Antibody Fv variants against a peptide maturation system acyl carrier-related protein

The target was the peptide maturation system acyl carrier-related protein from Eubacteriales: MMQYKEQIMVDEIRRIMSEITGRDFSNINENISLFSSAIGTKARDILCLFLEIEKRYGVIIGAEKINNPNFFTLKSIAIEVENEKLFNLK

The starting Fv, numbered sequentially along each of its heavy and light chains, was: VH: EVKLEESGGGLVQPGGSMKLSCAASGFNLRHASMNWVRQSPEKGLEWVAEIIKFLGLPAIYYAESVKERFTILRDDSKSSVYLQMNSLRAEDTGIYYCSRIDLSSSTKSKNAMDVWGAGTTVTVSS VL: DIQMTQSPTSLSASVGETVTITCRTSENVNRRATWYQQKQGKSPQVLVYNADNLEDGVPSRFSGSGSGTQYSLKINSLQPEDFGTYYCQHYYSDTFTFGGGTKLEIK

Structure prediction before any mutation:
Amino acid sequence: MMQYKEQIMVDEIRRIMSEITGRDFSNINENISLFSSAIGTKARDILCLFLEIEKRYGVIIGAEKINNPNFFTLKSIAIEVENEKLFNLK
Amino acid sequence: EVKLEESGGGLVQPGGSMKLSCAASGFNLRHASMNWVRQSPEKGLEWVAEIIKFLGLPAIYYAESVKERFTILRDDSKSSVYLQMNSLRAEDTGIYYCSRIDLSSSTKSKNAMDVWGAGTTVTVSS
Amino acid sequence: DIQMTQSPTSLSASVGETVTITCRTSENVNRRATWYQQKQGKSPQVLVYNADNLEDGVPSRFSGSGSGTQYSLKINSLQPEDFGTYYCQHYYSDTFTFGGGTKLEIK
């Protein structure tokens, strides 16, 4: 079950991805792979996103996450960012 | 100072092979997309290949005209990018530039090749 | 792939004139357009990125504009150092594509 914090982060990631790609991410299904042909996100775009997340939130996405093909959705990335923020607070 | 320096060009016969090198300094390759772009009088500037290191794994793209003949590589420990060119053709003749796209600068991605080397010339002639 | 047409192919102008170079794309590239200047014997240098953002160190007499499928580079009050070749580039797909170039010469 997604918490309010995670949904807010999904919307933040939508805004960041819209700036990076020039596409409107406001209605992109948060459970579909960003690399799917319907969305067409490139590795370059995802790297930009991860670097921007690091800049804004002090969060580094772990390399082990990229080995999971299901990770590259708006939802999965948002959950990971919120989990890393909580870890950094402890 | 951010710099790129290409080397390895020269004269080669059709069907031959050549490896270009690009030495980078003054920036972190982790935060960059590295590219090869070539130039000829007939076609002007033509993008050839891109390599991005995506958390330890390369993401690699090629122009259709060079796919399966060219291989882009990078070695972050040497701050270097390479282009292995096989089965060379006359139309591959040109000046080959290494260029950088800085992926780290702001929320608004530039996707601009903001640093270029001086180029290395490849001549494919029978 | 996105088709791109840059015009004019060549242009003669005098110092002090204002010129405009245009790039058209076969589909909307959402302002993902970059302009480069290449002086004779040198590598290209970025002037404008994301359609209208001036790269640091580029004189304010250069400006970019456009959206959708049409983009322009304007050079006000040409200076002797502005003569050379100009390229547009679009980067909305998996590939980067350059326009054919515009050679700007002294009249």
């Amino acid at each position: 079950m997604m918490q309010y914090k995670e949904q807010i982060m999904v919307d933040e990631i939508r805004r960041i991805m819209s700036e990076i790609t020039g596409r409107d991410f406001s209605n992109i299904n948060e459970n579909i792979s960003l690399f799917s042909s319907a969305i067409g996100t490139k590795a370059r775009d995802i790297l930009c996103l991860f670097l921007e997340i690091e800049k804004r939130y002090g969060v580094i996405i772990g390399a082990e996450k990229i080995n999971n093909p299901n990770f590259f959705t708006l939802k999965s990335i948002a959950i990971e960012v919120e989990n890393e923020k909580l870890f950094n607070l402890k | 100072e951010v710099k790129l320096e290409e080397s390895g060009g020269g004269l080669v016969q059709p069907g031959g092979s050549m490896k270009l090198s690009c030495a980078a300094s003054g920036f972190n390759l982790r935060h960059a997309s590295m590219n090869w772009v070539r130039q000829s009088p007939e076609k002007g500037l033509e993008w050839v290949a891109e390599i991005i290191k995506f958390l330890g794994l390369p993401a690699i793209y090629y122009a259709e005209s060079v796919k399966e003949r060219f291989t882009i590589l990078r070695d972050d420990s040497k701050s270097s990018v390479y282009l292995q060119m096989n089965s060379l053709r006359a139309e591959d003749t040109g000046i080959y530039y290494c260029s950088r796209i800085d992926l780290s600068s702001s929320t608004k991605s530039k996707n601009a090749m903001d640093v270029w080397g001086a180029g290395t010339t490849v001549t494919v002639s029978s | 792939d996105i088709q791109m047409t840059q015009s004019p192919t060549s242009l003669s102008a005098s110092v002090g004139e204002t010129v405009t170079i245009t790039c058209r794309t076969s589909e909307n590239v959402n302002r993902r357009a970059t302009w480069y200047q290449q002086k004779q014997g040198k590598s290209p240098q970025v002037l404008v990125y994301n359609a209208d953002n001036l790269e640091d160190g580029v004189p304010s007499r250069f400006s970019g504009s456009g959206s959708g499928t049409q983009y322009s580079l304007k050079i006000n009050s040409l200076q002797p150092e502005d003569f050379g070749t100009y390229y547009c580039q679009h980067y909305y797909s998996d590939t980067f594509t350059f326009g054919g170039g515009t050679k700007l010469e002294i009249k």

Every structure and effect on binding here is a prediction model's presumably sensible guess, not a measurement.

The first variant, heavy p.Ser106Ile, replaced a CDR-H3 serine that only grazed target Glu52 and Lys55. When it was modeled, the complex was stabilized, and this became the baseline, the design on which further mutations were made. Isoleucine lay against target Ile16, Glu19, Ile20 and Glu52, probably covering nonpolar helix surface beyond serine's reach.

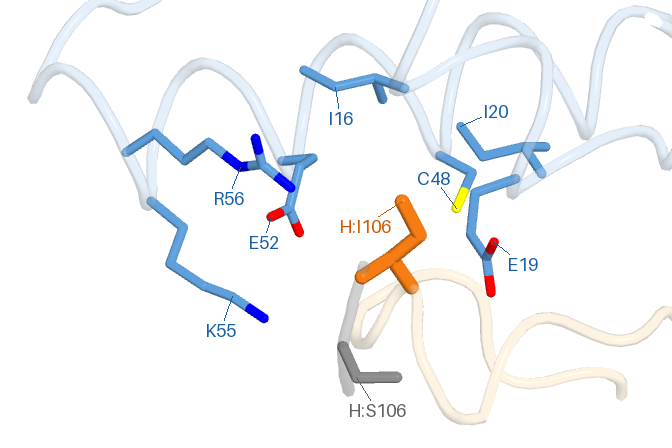
Heavy p.Ser106Ile, old side chain gray and new orange, with target Ile16, Glu19, Ile20 and Glu52 in blue. Only one of the repeated predictions is pictured each time, with dashes for its possible hydrogen bonds; the text follows the consensus of the predictions, so the two can differ.

Heavy p.His31Trp enlarged a CDR-H1 residue resting on target Leu51. On a quick pass, it seemed to hurt predicted binding and was dropped. Tryptophan touched target Leu51 and Glu54, but heavy Phe54 lost target Ile66, so the bulk may have disturbed nearby packing.

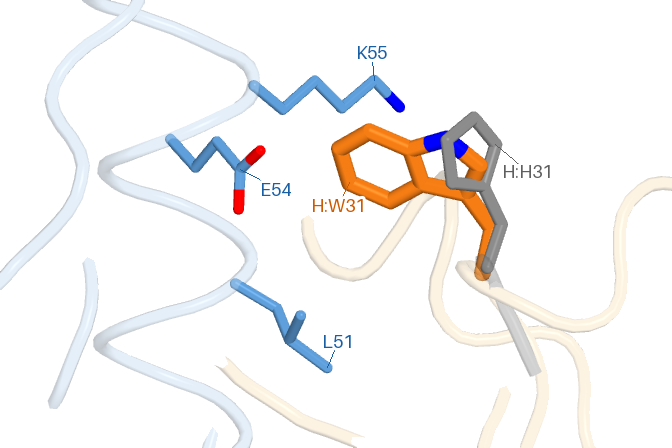
Heavy p.His31Trp near target Leu51 and Glu54, with the old binder laid onto the new pose.

Heavy p.Ile52Arg changed a CDR-H2 residue nestled against target Ala43, Arg44 and Leu47. Carrying it, the binder was predicted to attach far less firmly, and the baseline stood. No reliable pose emerged. A long, positive side chain presumably fitted poorly in a snug site beside target Arg44.

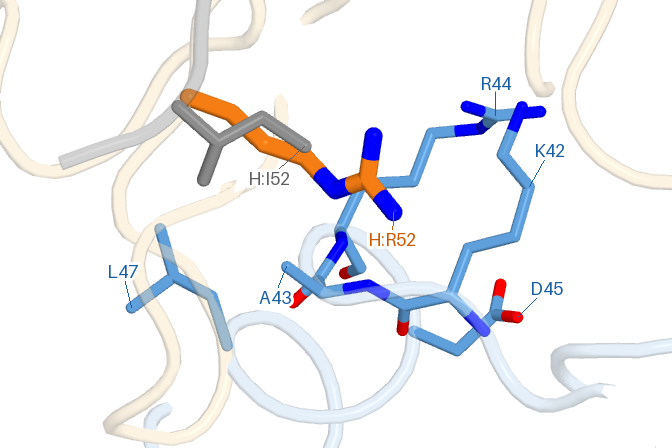
Heavy p.Ile52Arg laid onto the earlier pose, near target Ala43, Arg44 and Leu47.

Heavy p.Leu57Ile reshaped a CDR-H2 contact with target Ile66. From what the model said, it likely had little effect on binding, and leucine stayed. Isoleucine made the same contact, suggesting that either branching pattern could serve.

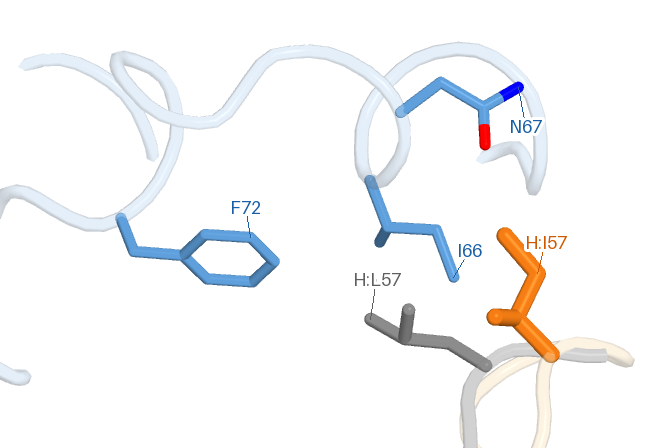
Heavy p.Leu57Ile with target Ile66, Asn67 and Phe72.

Heavy p.Glu50Phe replaced the CDR-H2 glutamate that formed a salt bridge with target Arg44. When it was modeled, the complex was greatly destabilized, so glutamate stayed. The binder could not be placed with confidence, probably because a bulky neutral ring could not supply the arginine's countercharge.

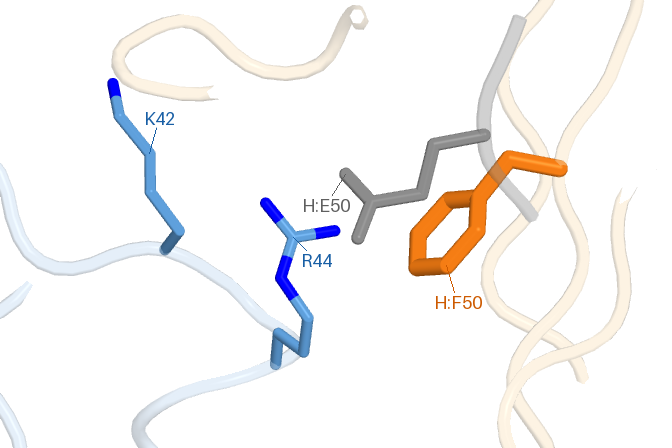
Heavy p.Glu50Phe with target Lys42 and Arg44.

Heavy p.Asn111Tyr altered a CDR-H3 residue that brushed target Ile20 and Arg44. It seemed binding-neutral in the prediction and was not kept. Tyrosine pressed against target Arg44 and Asp45, hydrogen bonding to both backbones and to the aspartate side chain. The contacts did not explain why this brought no gain.

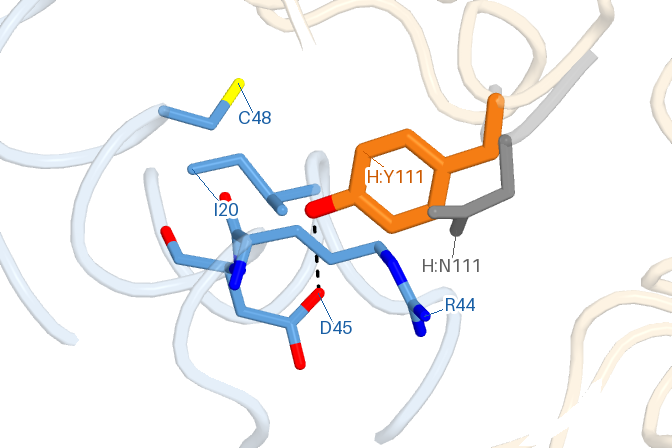
Heavy p.Asn111Tyr with target Ile20, Arg44 and Asp45.

Heavy p.Phe54Tyr added a hydroxyl to a CDR-H2 ring touching target Ala43, Ile46, Leu47 and Ile66. Carrying it, the binder was expected to attach more firmly, and it joined the baseline. The ring now met target Leu47, Phe50 and Ile66 and hydrogen bonded to target Glu54. Tyrosine apparently suited a hydrophobic patch with an acidic rim.

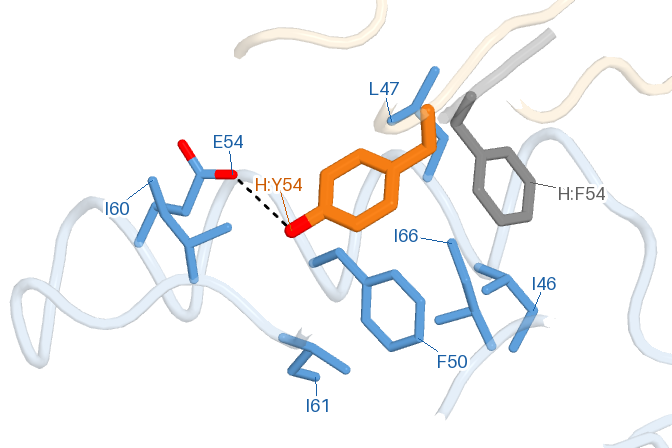
Heavy p.Phe54Tyr with target Leu47, Phe50, Glu54 and Ile66.

Light p.Ser93Lys changed a CDR-L3 serine whose backbone hydrogen bonded to target Arg44. According to the model, it likely diminished binding sharply, and it was discarded. Lysine found no lasting partner on the target, and the salt bridge from heavy Arg30 to target Glu54 was among the losses elsewhere. Added positive charge near target Lys42 and Arg44 may have unsettled the interface.

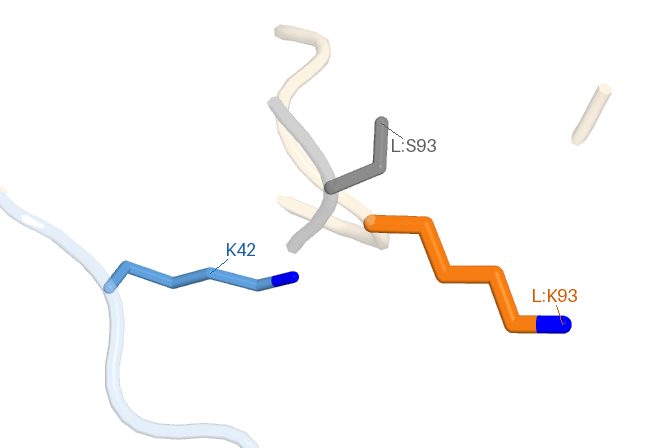
Light p.Ser93Lys with target Lys42.

Heavy p.Ile106Ser restored the original serine where isoleucine now touched target Glu19, Ile20, Cys48 and Glu52. The modeled complex was strongly destabilized, so isoleucine remained. Serine only skimmed the target, and heavy Tyr54 lost its hydrogen bond to target Glu54. This supported the inference that heavy position 106 needed nonpolar bulk.

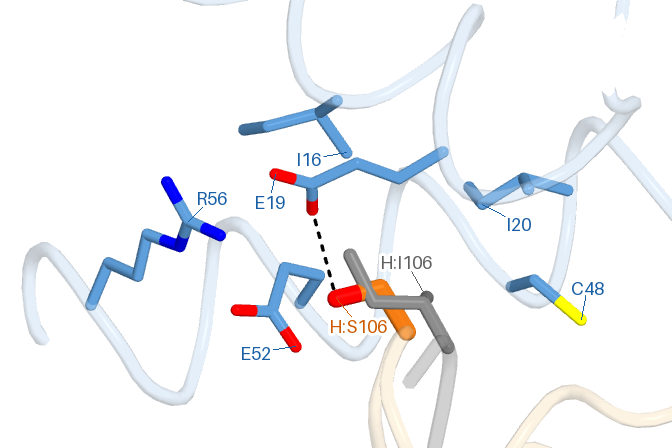
Heavy p.Ile106Ser with target Glu19, Ile20, Cys48 and Glu52.

Heavy p.Ile52Phe put a ring where isoleucine met target Ala43, Arg44 and Leu47. At a glance, it seemed to hurt predicted binding badly, and the baseline held. Phenylalanine kept those partners, but heavy Leu55 lost target Gly62 and heavy Leu57 lost target Ile66. Like arginine, it was perhaps too large for the loop to sit properly.

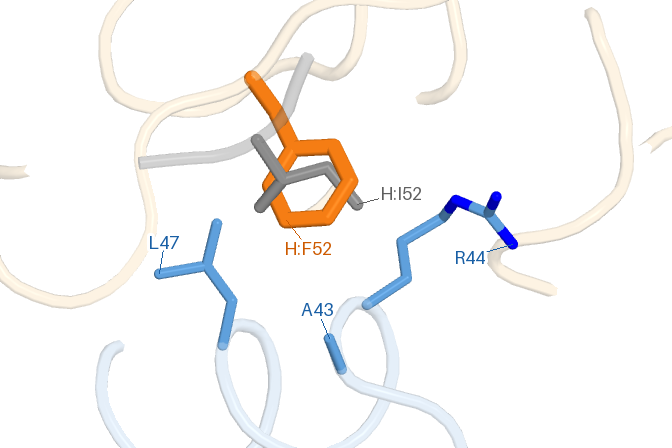
Heavy p.Ile52Phe with target Ala43, Arg44 and Leu47.

Heavy p.Leu55Asn replaced a CDR-H2 leucine lying against target Ile60, Gly62, Ala63 and Ile66. With it, the binder was predicted to attach more firmly, and the mutation was carried forward. Asparagine traded that packing for a hydrogen bond to the backbone of target Ile61, while heavy Ser33 gained contact with target Arg44. A small amide plausibly suited the available backbone of this target loop.

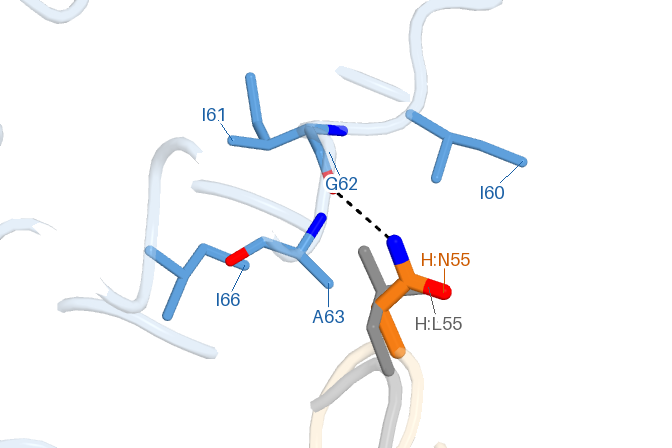
Heavy p.Leu55Asn with target Ile60, Ile61, Gly62, Ala63 and Ile66.

Light p.Phe96Tyr added a hydroxyl to the CDR-L3 ring leaning on target Arg44. By the model's account, it likely diminished binding greatly, so phenylalanine stayed. Tyrosine hydrogen bonded to that arginine, but heavy Ser33 and Glu50 lost their packing against it, and heavy Ile52 lost target Ala43. The new bond apparently came at the expense of the surrounding fit.

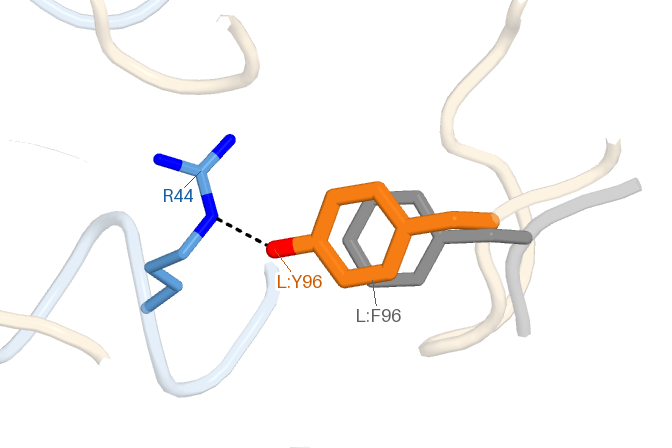
Light p.Phe96Tyr with target Arg44.

Heavy p.Asn55Tyr replaced the asparagine bonded to the backbone of target Ile61. When it was modeled, the complex was destabilized, and asparagine was retained. Tyrosine rested on target Ile60 instead, and heavy Tyr54 lost its hydrogen bonds to target Glu54 and Ile61, possibly because the new ring crowded it.

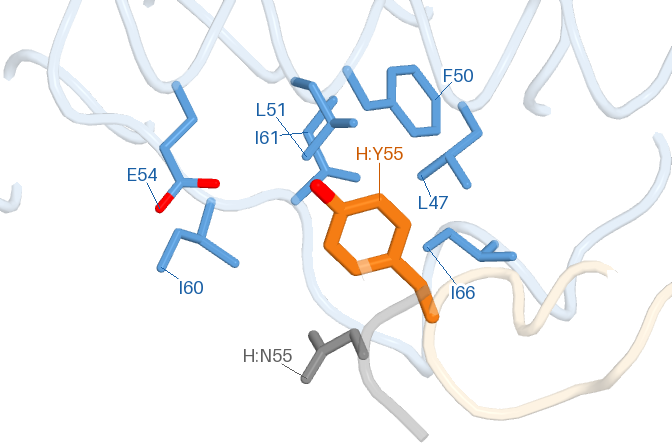
Heavy p.Asn55Tyr with target Glu54, Ile60 and Ile61.

Heavy p.Tyr54Asp exchanged the ring that touched target Leu47, Phe50, Ile61 and Ile66 and hydrogen bonded to target Glu54 and the Ile61 backbone. On a quick pass, it seemed to hurt computed binding severely and was rejected. Aspartate kept only target Leu47, and heavy Arg30 and Asn55 lost their polar links. A short acid probably suited neither the hydrophobic patch nor the nearby glutamate.

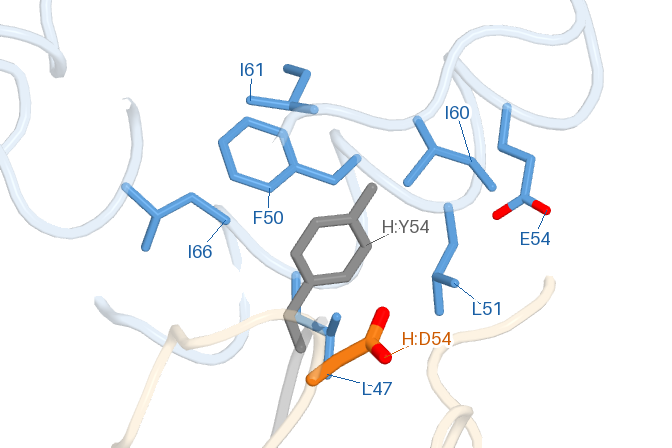
Heavy p.Tyr54Asp with target Leu47, Phe50, Glu54, Ile61 and Ile66.

Heavy p.Ile106Leu moved the branch point of the side chain touching target Glu19, Ile20 and Glu52. Carrying it, the binder was expected to attach less firmly, so isoleucine stayed. Leucine kept those contacts and reached target Ile16, so local contacts did not explain the decline. The loss of a hydrogen bond from heavy Asn111 to target Arg44 may have contributed.

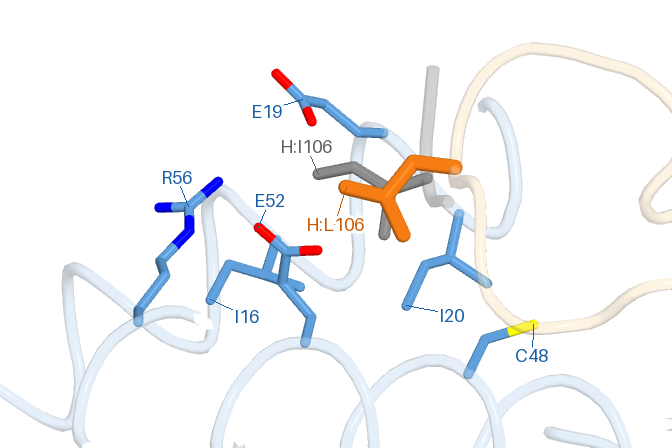
Heavy p.Ile106Leu with target Ile16, Glu19, Ile20 and Glu52.

Heavy p.Glu50Met put a neutral side chain in place of the glutamate paired with target Arg44. From what the model said, it likely diminished binding greatly, and the baseline was unchanged. Methionine still touched the arginine, but the salt bridge was gone and the pose shifted. As with phenylalanine, the missing charge was the probable cause.

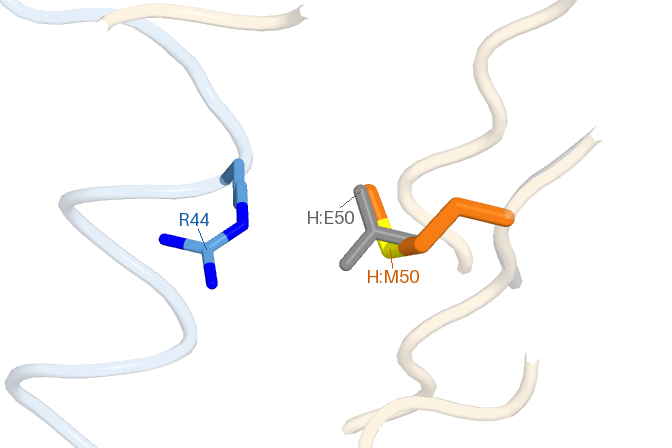
Heavy p.Glu50Met near target Arg44, with the old binder laid onto the new pose.

The best design, heavy p.Phe54Tyr + p.Leu55Asn + p.Ser106Ile, had a confidently modeled interface and far better predicted binding than the start: VH: EVKLEESGGGLVQPGGSMKLSCAASGFNLRHASMNWVRQSPEKGLEWVAEIIKYNGLPAIYYAESVKERFTILRDDSKSSVYLQMNSLRAEDTGIYYCSRIDLSSITKSKNAMDVWGAGTTVTVSS VL: DIQMTQSPTSLSASVGETVTITCRTSENVNRRATWYQQKQGKSPQVLVYNADNLEDGVPSRFSGSGSGTQYSLKINSLQPEDFGTYYCQHYYSDTFTFGGGTKLEIK

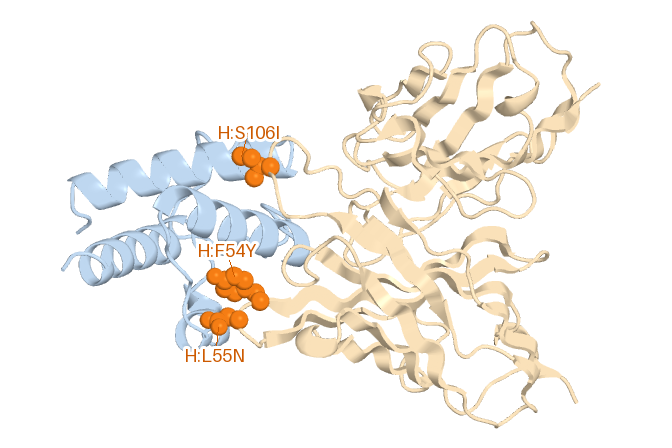
The whole final complex, target pale blue and binder pale orange, with the mutated side chains as orange spheres.

The predictions favored a binder that enclosed target Arg44, with an acid at heavy 50, a compact hydrophobic isoleucine at heavy 52 and phenylalanine at light 96. They preferred tyrosine at heavy 54 to span the hydrophobic patch and reach target Glu54, asparagine at heavy 55 to meet the target's loop backbone, and isoleucine at heavy 106 against target Ile20. Salt bridges from heavy Arg30 to target Glu54 and from light Asp94 to target Lys42 were also present, though never tested directly.

They disfavored removing the charge at heavy 50, adding positive charge at heavy 52 or light 93, and placing larger rings at heavy 31, 52 or 55. Aspartate at heavy 54 and serine or leucine at heavy 106 also fared worse. Extra hydrogen bonds alone were a poor guide: tyrosine brought no predicted gain at heavy 111 and a large predicted loss at light 96.